Mutating a nanobody against an Arthrobacter acylphosphatase

The target is an acylphosphatase from Arthrobacter: MNSPQSPSGSARDQIRVTARVSGLVQGVGFRYRVMRQALKLGLTGTVINQADGSVAITAEGLPSALDGLMEWVRSPSAPGAVENVEERHSPATGEFNGFDAG

The starting binder is a nanobody (VHH): DVQLVESGGGLVQPGGSLRLSCAASGFTSSNYIMGWFRQAPGKEREFIGAIRVDLDITFYAVSVKGRFTISRDNSKNTLYLQMNSLRPEDTAVYYCAADDPSNLPSDDFDYWGQGTLVTVSS

Predicted structure:
């Protein structure tokens, strides 16, 4: 049978959060703390320093896990001083095998 | 008690390679995170990369991505850091660290080695 690969229900259950985090968030351990949270929550994606001093997060996984990540990002537990978080949701693509920094 | 012992530091010329080892003992589970940090003289400690040991998921700092590789030997409970294309700015004391994901999140890892010195100089 030459049908296209049918993804499991987990692929259809997953979403992507794309976020831009502004504030004092570079050089303060923020990216490594995002990685730790993502690994704990079973998320894949990237966390990338931006030229304007912000950090871009792209994360994929279950909606509840992404809610946990974004709640932590906005919490006092996040390192540095987060001033603003812009986030967007979209369907997951499944393109990530882990969680990388850039 | 968790113990981490780094080894493999030394003097290397720019463009050279070096492999660091971290022998780990005292862990009671397989879901911990191990990582590498470095601290150059007069600078703050810098994150290099980490691995979730039960999942083999790695994460690298931008400054070392493509040049450094984290790997493990499960049978020896040993973490490695392969450093290639070394530059003078890679000169630092390199620390192995470990963290239990079940502990409260913090800025610091729970457990730290004593460090091993890497000098990149001609």
């Amino acid at each position: 049978m030459n049908s296209p690969q049918s993804p499991s229900g987990s692929a259809r259950d997953q979403i992507r959060v794309t976020a831009r985090v502004s504030g004092l968030v570079q050089g303060v351990g923020f990216r490594y703390r995002v990685m730790r949270q993502a690994l704990k929550l079973g998320l894949t994606g990237t966390v990338i320093n931006q030229a304007d001093g912000s950090v871009a997060i792209t994360a994929e996984g279950l909606p509840s896990a992404l809610d946990g990540l974004m709640e932590w990002v906005r919490s006092p537990s996040a390192p540095g001083a987060v001033e603003n978080v812009e986030e967007r949701h979209s369907p997951a693509t499944g393109e990530f095998n882990g969680f990388d920094a850039g | 008690d968790v113990q981490l012992v780094e080894s493999g530091g030394g003097l290397v010329q720019p463009g050279g390679s070096l492999r660091l080892s971290c022998a780990a003992s005292g862990f009671t589970s397989s879901n911990y995170i191990m990582g590498w940090f470095r601290q150059a003289p007069g600078k703050e400690r810098e994150f290099i990369g980490a691995i979730r040991v039960d999942l083999d998921i790695t994460f690298y700092a931008v400054s070392v991505k493509g040049r450094f590789t984290i790997s493990r030997d499960n049978s020896k409970n040993t973490l490695y850091l392969q450093m290639n294309s070394l530059r003078p700015e890679d000169t630092a004391v390199y620390y192995c660290a470990a963290d239990d994901p079940s502990n409260l999140p913090s800025d610091d890892f729970d457990y730290w080695g004593q460090g091993t010195l890497v000098t990149v100089s001609s």

The site includes a helical stretch of the target (Y32, R33, M35, R36, Q37, L39, K40, L41), which mixes positive charges with hydrophobic side chains. Loop residues G42, L43, N97 and G98 and strand residues T44, F99, D100 and A101 complete it. Both chains are numbered sequentially, not by an antibody scheme. All structures and binding effects described here, however plausible, are computed rather than measured.

Each variant is made from the baseline, the best design so far. The first baseline is the starting nanobody, which cannot be placed on the target with confidence.

1. D99→E/P101→G lengthens an acidic side chain and removes a proline in the binder's CDR3; neither old residue has reliably known contacts. Predicted affinity is about the same, and the baseline stays. The variant's placement is also uncertain, so there are no contacts to interpret.

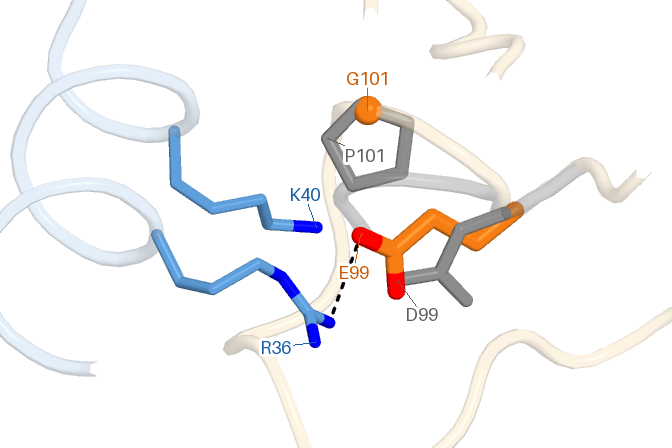
D99→E/P101→G near target R36 and K40, with the old binder laid onto the new pose, old side chains in gray, new ones in orange and target residues in blue. In every panel, a dashed line is a polar contact in that particular model; the text goes by what most predictions agree on, which may be fewer bonds.

2. F59→Y/P101→V adds a hydroxyl in CDR2 and replaces the same proline with valine, again with no earlier contacts to go on. Predicted affinity is higher, and this becomes the baseline. Binder Y59 rests against target L39 and F99 and hydrogen-bonds to the L43 backbone, while binder V101 grazes target K40. Either the tyrosine's contacts or a less constrained CDR3 could be responsible.

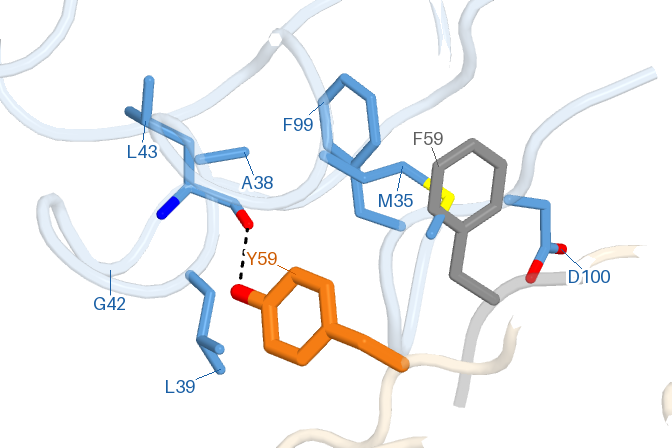
F59→Y among target M35, L39, L43 and F99.

3. I33→V/P105→S trims a CDR1 side chain lying against target L39 and K40 and replaces a CDR3 proline that brushes Q37. The pair is computed to be highly favorable and is carried forward. V33 keeps both contacts, and S105 has no lasting one. Elsewhere, binder T58 gains a backbone-to-backbone hydrogen bond with target F99, and target K40 gains packing from binder D99 and a backbone hydrogen bond from N103; binder Y59 leaves L39. Losing the proline may let CDR3 settle around the helix, though the smaller valine could also contribute.

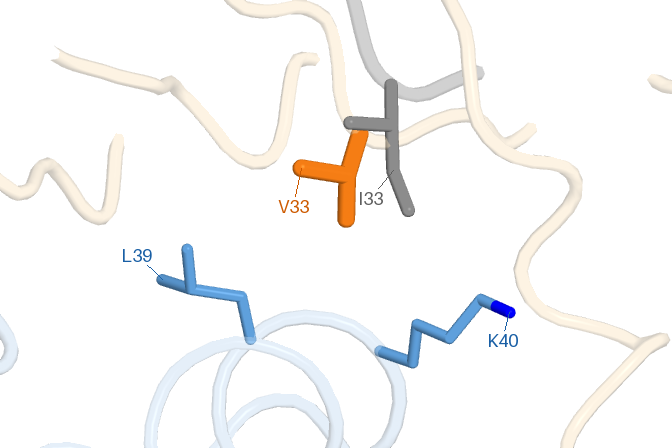
I33→V beside target L39 and K40.

4. R52→Y/D99→Q changes two charged residues. In CDR2, R52 hydrogen-bonds to the backbone of target L39 and K40, while D99 forms salt bridges with target R36 and K40. The variant is expected to be a much weaker binder and is set aside. It has no dependable placement, plausibly because glutamine cannot form salt bridges and tyrosine cannot reproduce arginine's array of hydrogen-bond donors.

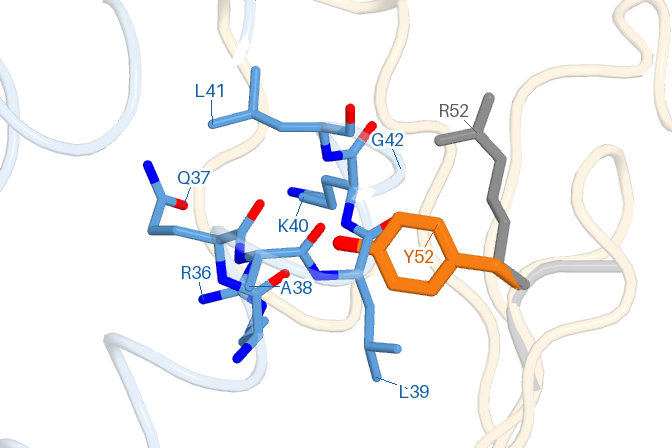
R52→Y, laid onto the baseline's pose, near target R36 through G42.

5. S106→I/D107→N alters CDR3 where S106 hydrogen-bonds to target R33 and R36, and D107 makes a salt bridge with R33 and a backbone hydrogen bond to R36. Predicted affinity is far lower, so the baseline holds. No clear binding mode emerges. Removing a hydroxyl and a negative charge probably leaves the loop less suited to these arginines.

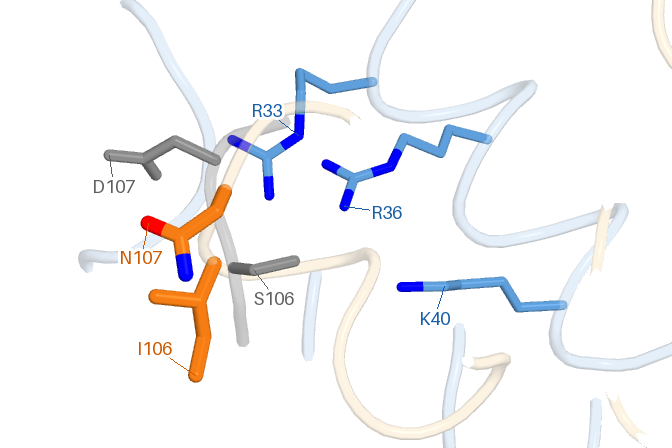
S106→I/D107→N, laid onto the baseline's pose, with target R33, R36 and K40.

6. T58→P/L104→R replaces the threonine whose backbone pairs with target F99, and a CDR3 leucine that lies against target K40 and makes a backbone hydrogen bond to Q37. The combination is predicted to be very harmful and is dropped. The complex becomes uncertain, and either mutation could be the cause: proline lacks the amide hydrogen used in strand pairing, and arginine brings positive charge next to a lysine.

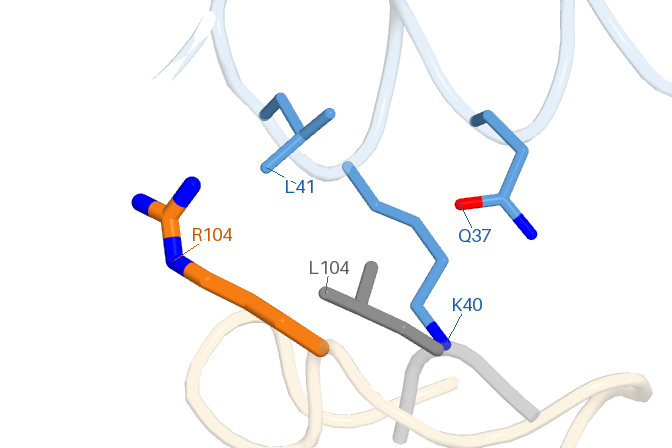
L104→R beside target Q37, K40 and L41.

7. D107→S/D108→W exchanges two CDR3 aspartates that make backbone hydrogen bonds to target R36, with D107 also pairing with R33. This is computed to be strongly unfavorable, and both aspartates stay. The new contacts cannot be trusted, but a bulkier, less acidic loop is probably a poor partner for the basic helix.

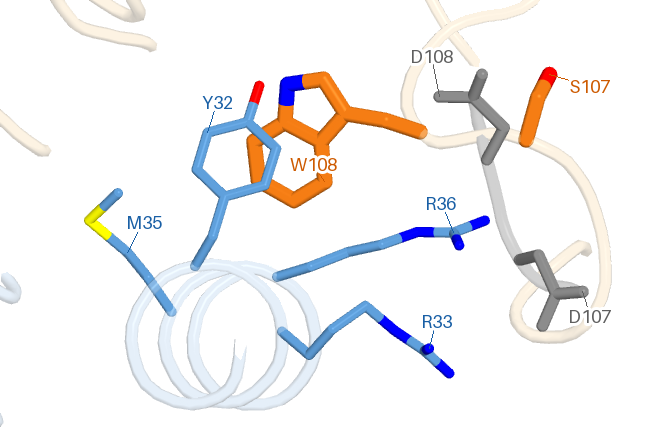
D107→S/D108→W with target Y32, R33, M35 and R36.

8. I57→R/L104→I puts a charge in place of a CDR2 isoleucine nestled among target L39, G42, T44 and G98, and swaps the leucine on K40 for its isomer. Predicted affinity is much lower, and neither mutation is kept. The nanobody has no settled position. Arginine may be too long and polar for the isoleucine's niche, although L104→I could share the blame.

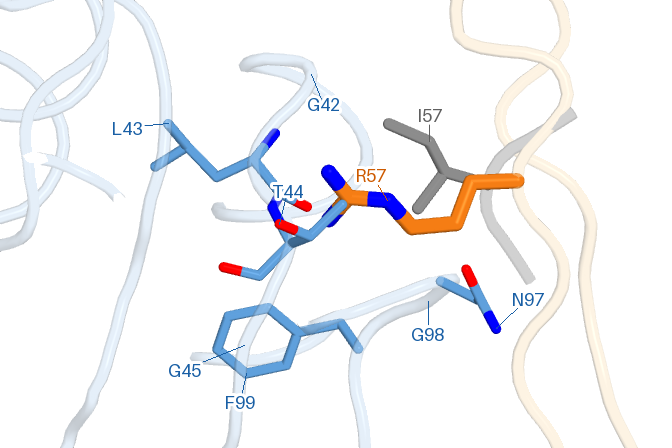
I57→R, laid onto the baseline's pose, near target G42, T44, G98 and F99.

9. R52→W/F109→Q replaces the arginine bonded to the target's L39 and K40 backbone, along with a CDR3 phenylalanine that leans on target R36. A far weaker binder is expected, leaving the baseline unchanged. With no reliable complex to inspect, the likely costs are the arginine's hydrogen bonds and the aromatic surface against R36.

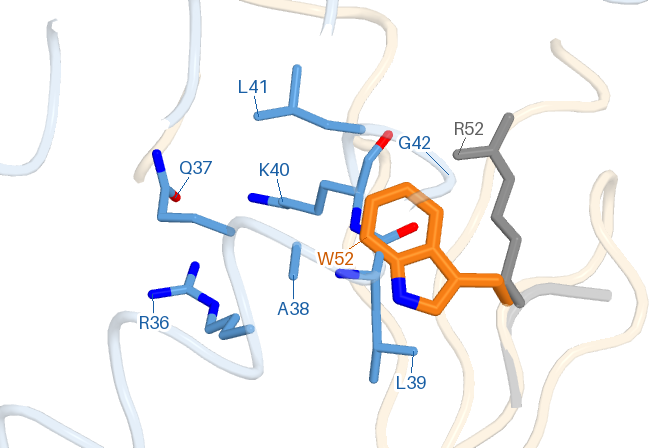
R52→W, laid onto the baseline's pose, near target R36 through G42.

10. I57→M/D107→Y places a flexible side chain at the contact with target L39, G42, T44 and G98, and an aromatic one where aspartate meets R33 and R36. The pair is predicted to be severely harmful and is discarded. Its binding geometry is unresolved. Methionine is still hydrophobic, so the trouble may lie in its shape, in the bulky, neutral tyrosine, or in both.

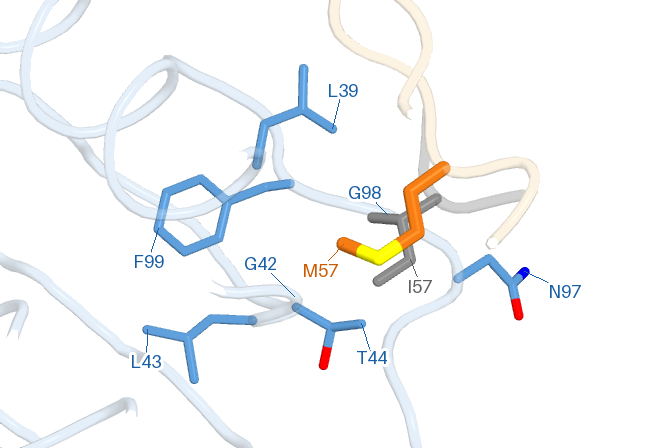
I57→M among target L39, G42, T44 and G98.

11. I57→T changes only the isoleucine that sits against target L39, G42, T44 and G98. Predicted affinity is far lower, and I57 is retained. The variant no longer docks convincingly. Threonine keeps isoleucine's branching but is smaller and polar, which suggests that this position needs a well-fitting hydrophobic side chain, consistent with variants 8 and 10.

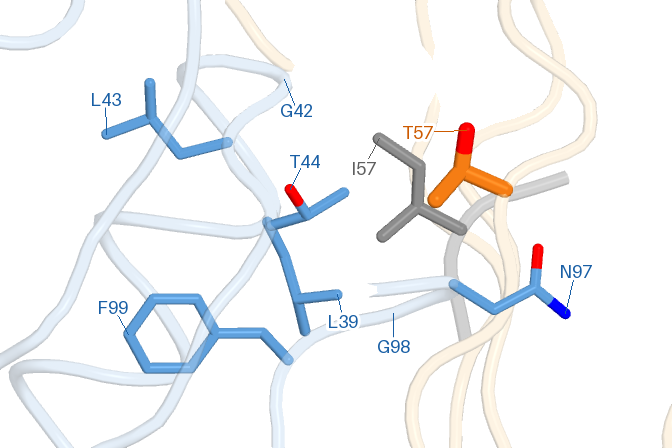
I57→T among target L39, G42, T44 and G98.

12. S29→I puts a hydrophobic residue in place of a CDR1 serine that has no persistent contact with the target. The mutation is predicted to be very helpful and joins the baseline. I29 makes no lasting contact either, but binder L104 now reaches target L41, S106 gains a hydrogen bond to K40, and D107 loses its salt bridge with R33. No direct contact explains the gain; an indirect effect on loop conformation is possible.

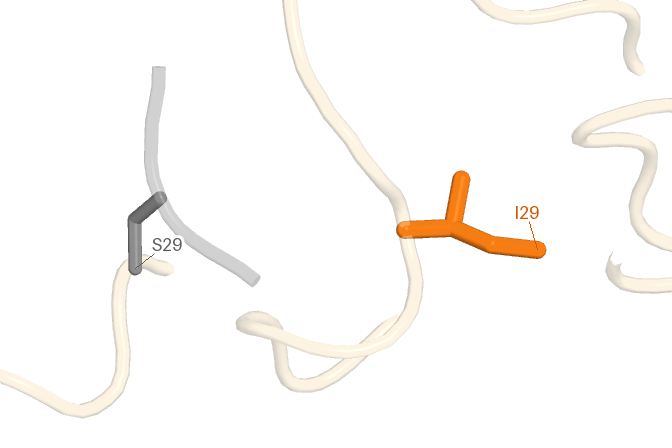
S29→I, with the old binder laid onto the new pose and no target residue near enough to draw.

13. Y59→F/L104→I removes the hydroxyl from a tyrosine now resting on target M35 and reshapes the leucine that contacts Q37, K40 and L41. The result is computed to be unfavorable and is not kept. F59 touches target M35, F99, D100 and A101, I104 keeps the leucine's partners, and binder R52 adds packing on L39. These contacts do not explain the decline, and they show that touching more residues need not raise predicted affinity.

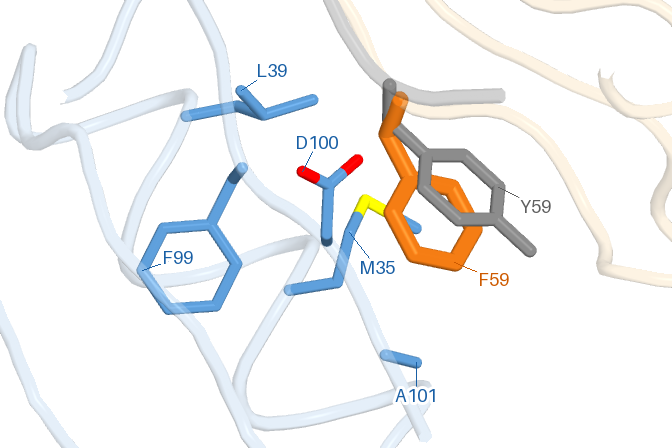
Y59→F with target M35, L39, F99, D100 and A101.

14. R52→D/T58→Q reverses the charge of the residue bonded to the target's L39 and K40 backbone and lengthens the one paired with F99. The variant is expected to be a much weaker binder, so the baseline stands. Its orientation on the target is unclear. Aspartate cannot donate arginine's hydrogen bonds, and every replacement of R52 so far points to their importance, though each comes with a second mutation.

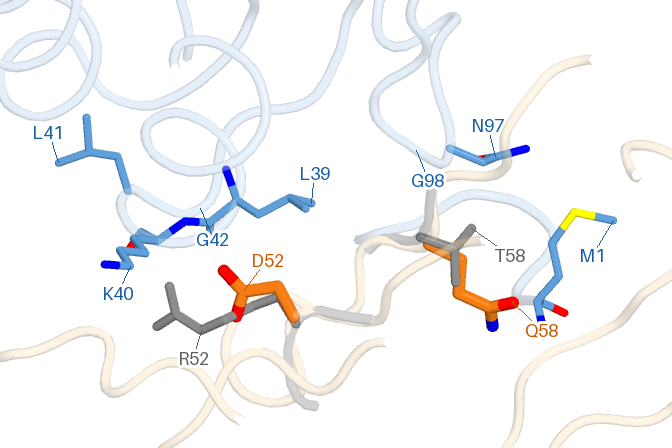
R52→D/T58→Q, laid onto the baseline's pose, near target L39, K40, G42 and G98.

15. T58→L/Y59→F removes the hydroxyls from neighboring CDR2 residues that contact the target's F99 backbone and M35, respectively. The pair is predicted to be harmless but brings no gain, and the baseline stays. L58 keeps the backbone bond and F59 stays on M35, so neither hydroxyl appears essential. This casts suspicion on L104→I in variant 13, unless L58 is compensating here.

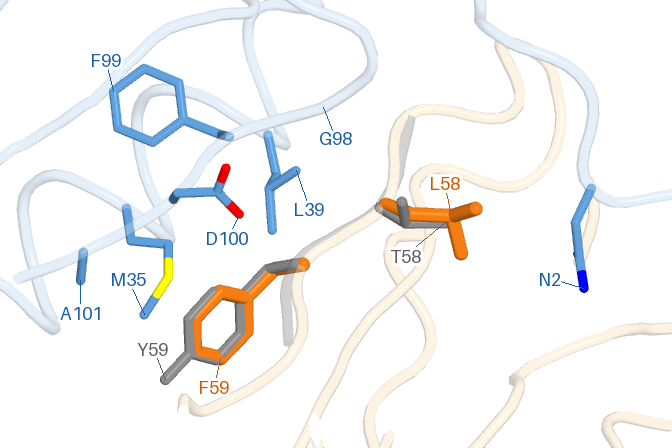
T58→L/Y59→F with target M35, G98, F99 and D100.

16. L55→F/T58→M enlarges a CDR2 leucine lying on target G42 and the threonine paired with F99. Predicted affinity is essentially unchanged, and neither mutation is adopted. Both contacts survive, and binder R52 adds packing on target L39. Position 58 probably tolerates leucine and methionine because its bond is made by the backbone.

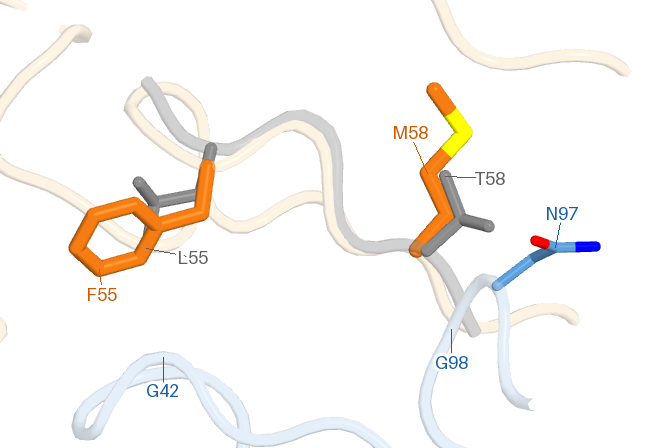
L55→F/T58→M near target G42, N97 and G98.

17. D108→W replaces an aspartate that now hydrogen-bonds to target Y32 besides making its backbone bond to R36. The mutation is predicted to be harmful, and D108 remains. W108 keeps the backbone bond but loses Y32, and binder S106 loses hydrogen bonds to target R36 and K40, although D107 regains its salt bridge with R33. The large ring seems to disturb a polar network worth more than that bridge.

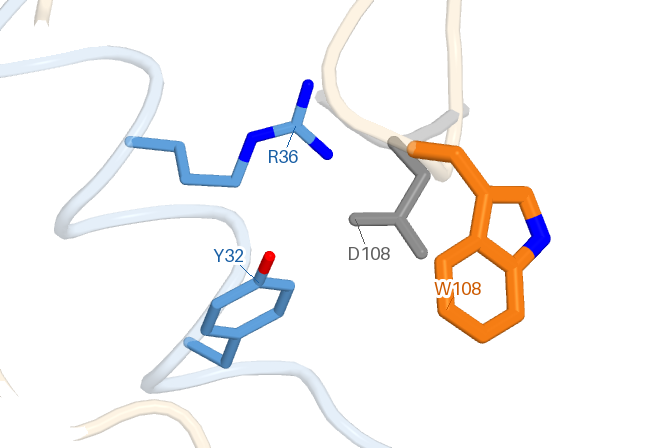
D108→W beside target Y32 and R36.

18. D56→T/Y59→Q changes a CDR2 aspartate that skims target N97 and the tyrosine on M35. The pair is computed to be highly unfavorable and is left behind. T56 has no stable contact, while Q59 touches target M35, F99 and D100 and hydrogen-bonds to the backbone of the last two. Binder R52 gains packing on L39, and V101 loses its packing on K40. The new bonds may not repay the loss of an aromatic ring, but D56→T could also be responsible.

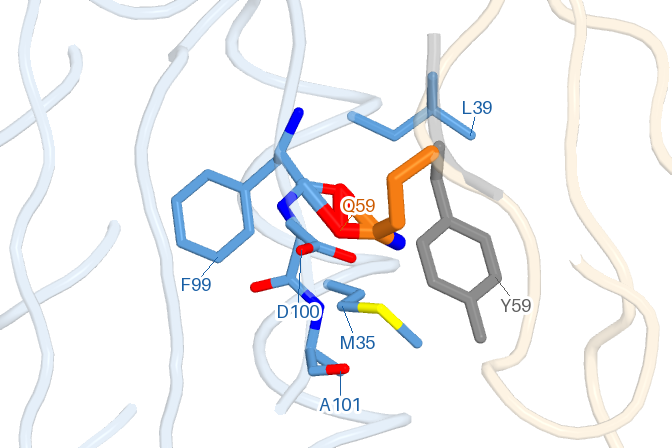
Y59→Q with target M35, L39, F99, D100 and A101.

The best design overall is variant 12, which carries S29→I/I33→V/F59→Y/P101→V/P105→S. Its interface is modelled with confidence, and its predicted affinity is far higher than that of the starting nanobody.

Its sequence is: DVQLVESGGGLVQPGGSLRLSCAASGFTISNYVMGWFRQAPGKEREFIGAIRVDLDITYYAVSVKGRFTISRDNSKNTLYLQMNSLRPEDTAVYYCAADDVSNLSSDDFDYWGQGTLVTVSS

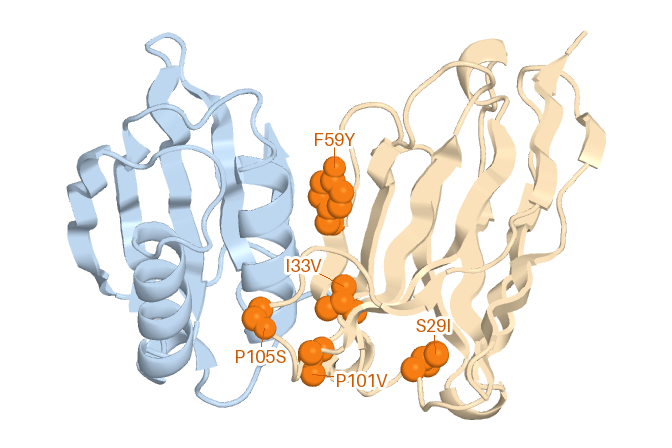
The whole final complex, with the target in pale blue, the binder in pale orange and the side chains that differ from the start as orange spheres.

Against this target, the predictions favor an acidic, polar CDR3 along the basic helix. Binder D99 pairs with target R36 and K40, S106 hydrogen-bonds to both, and D108 bonds to Y32, supported by backbone bonds from binder N103, L104 and D107. Nonpolar binder residues surround this network: V33 on target L39 and K40, V101 on K40, L104 on K40 and L41, F109 on R36, and framework F47 on Y32 and M35.

In CDR2, the predictions favor isoleucine at 57, fitted against target L39, G42, T44 and G98. Paired mutations also suggest arginine at 52 to bond with the backbone at the helix's end, an aromatic ring at 59 against target M35, and a residue at 58 whose backbone can pair with target F99. Framework K65 adds a salt bridge to target D100. Binder positions 55 and 58 allow some variety, and isoleucine is preferred to serine at 29 despite making no steady contact.

The changes to avoid are a small polar residue at 57 and a bulky ring at 108 and, less certainly, proline at 58, 101 or 105, replacement of R52 or L104, and removal of negative charge from CDR3.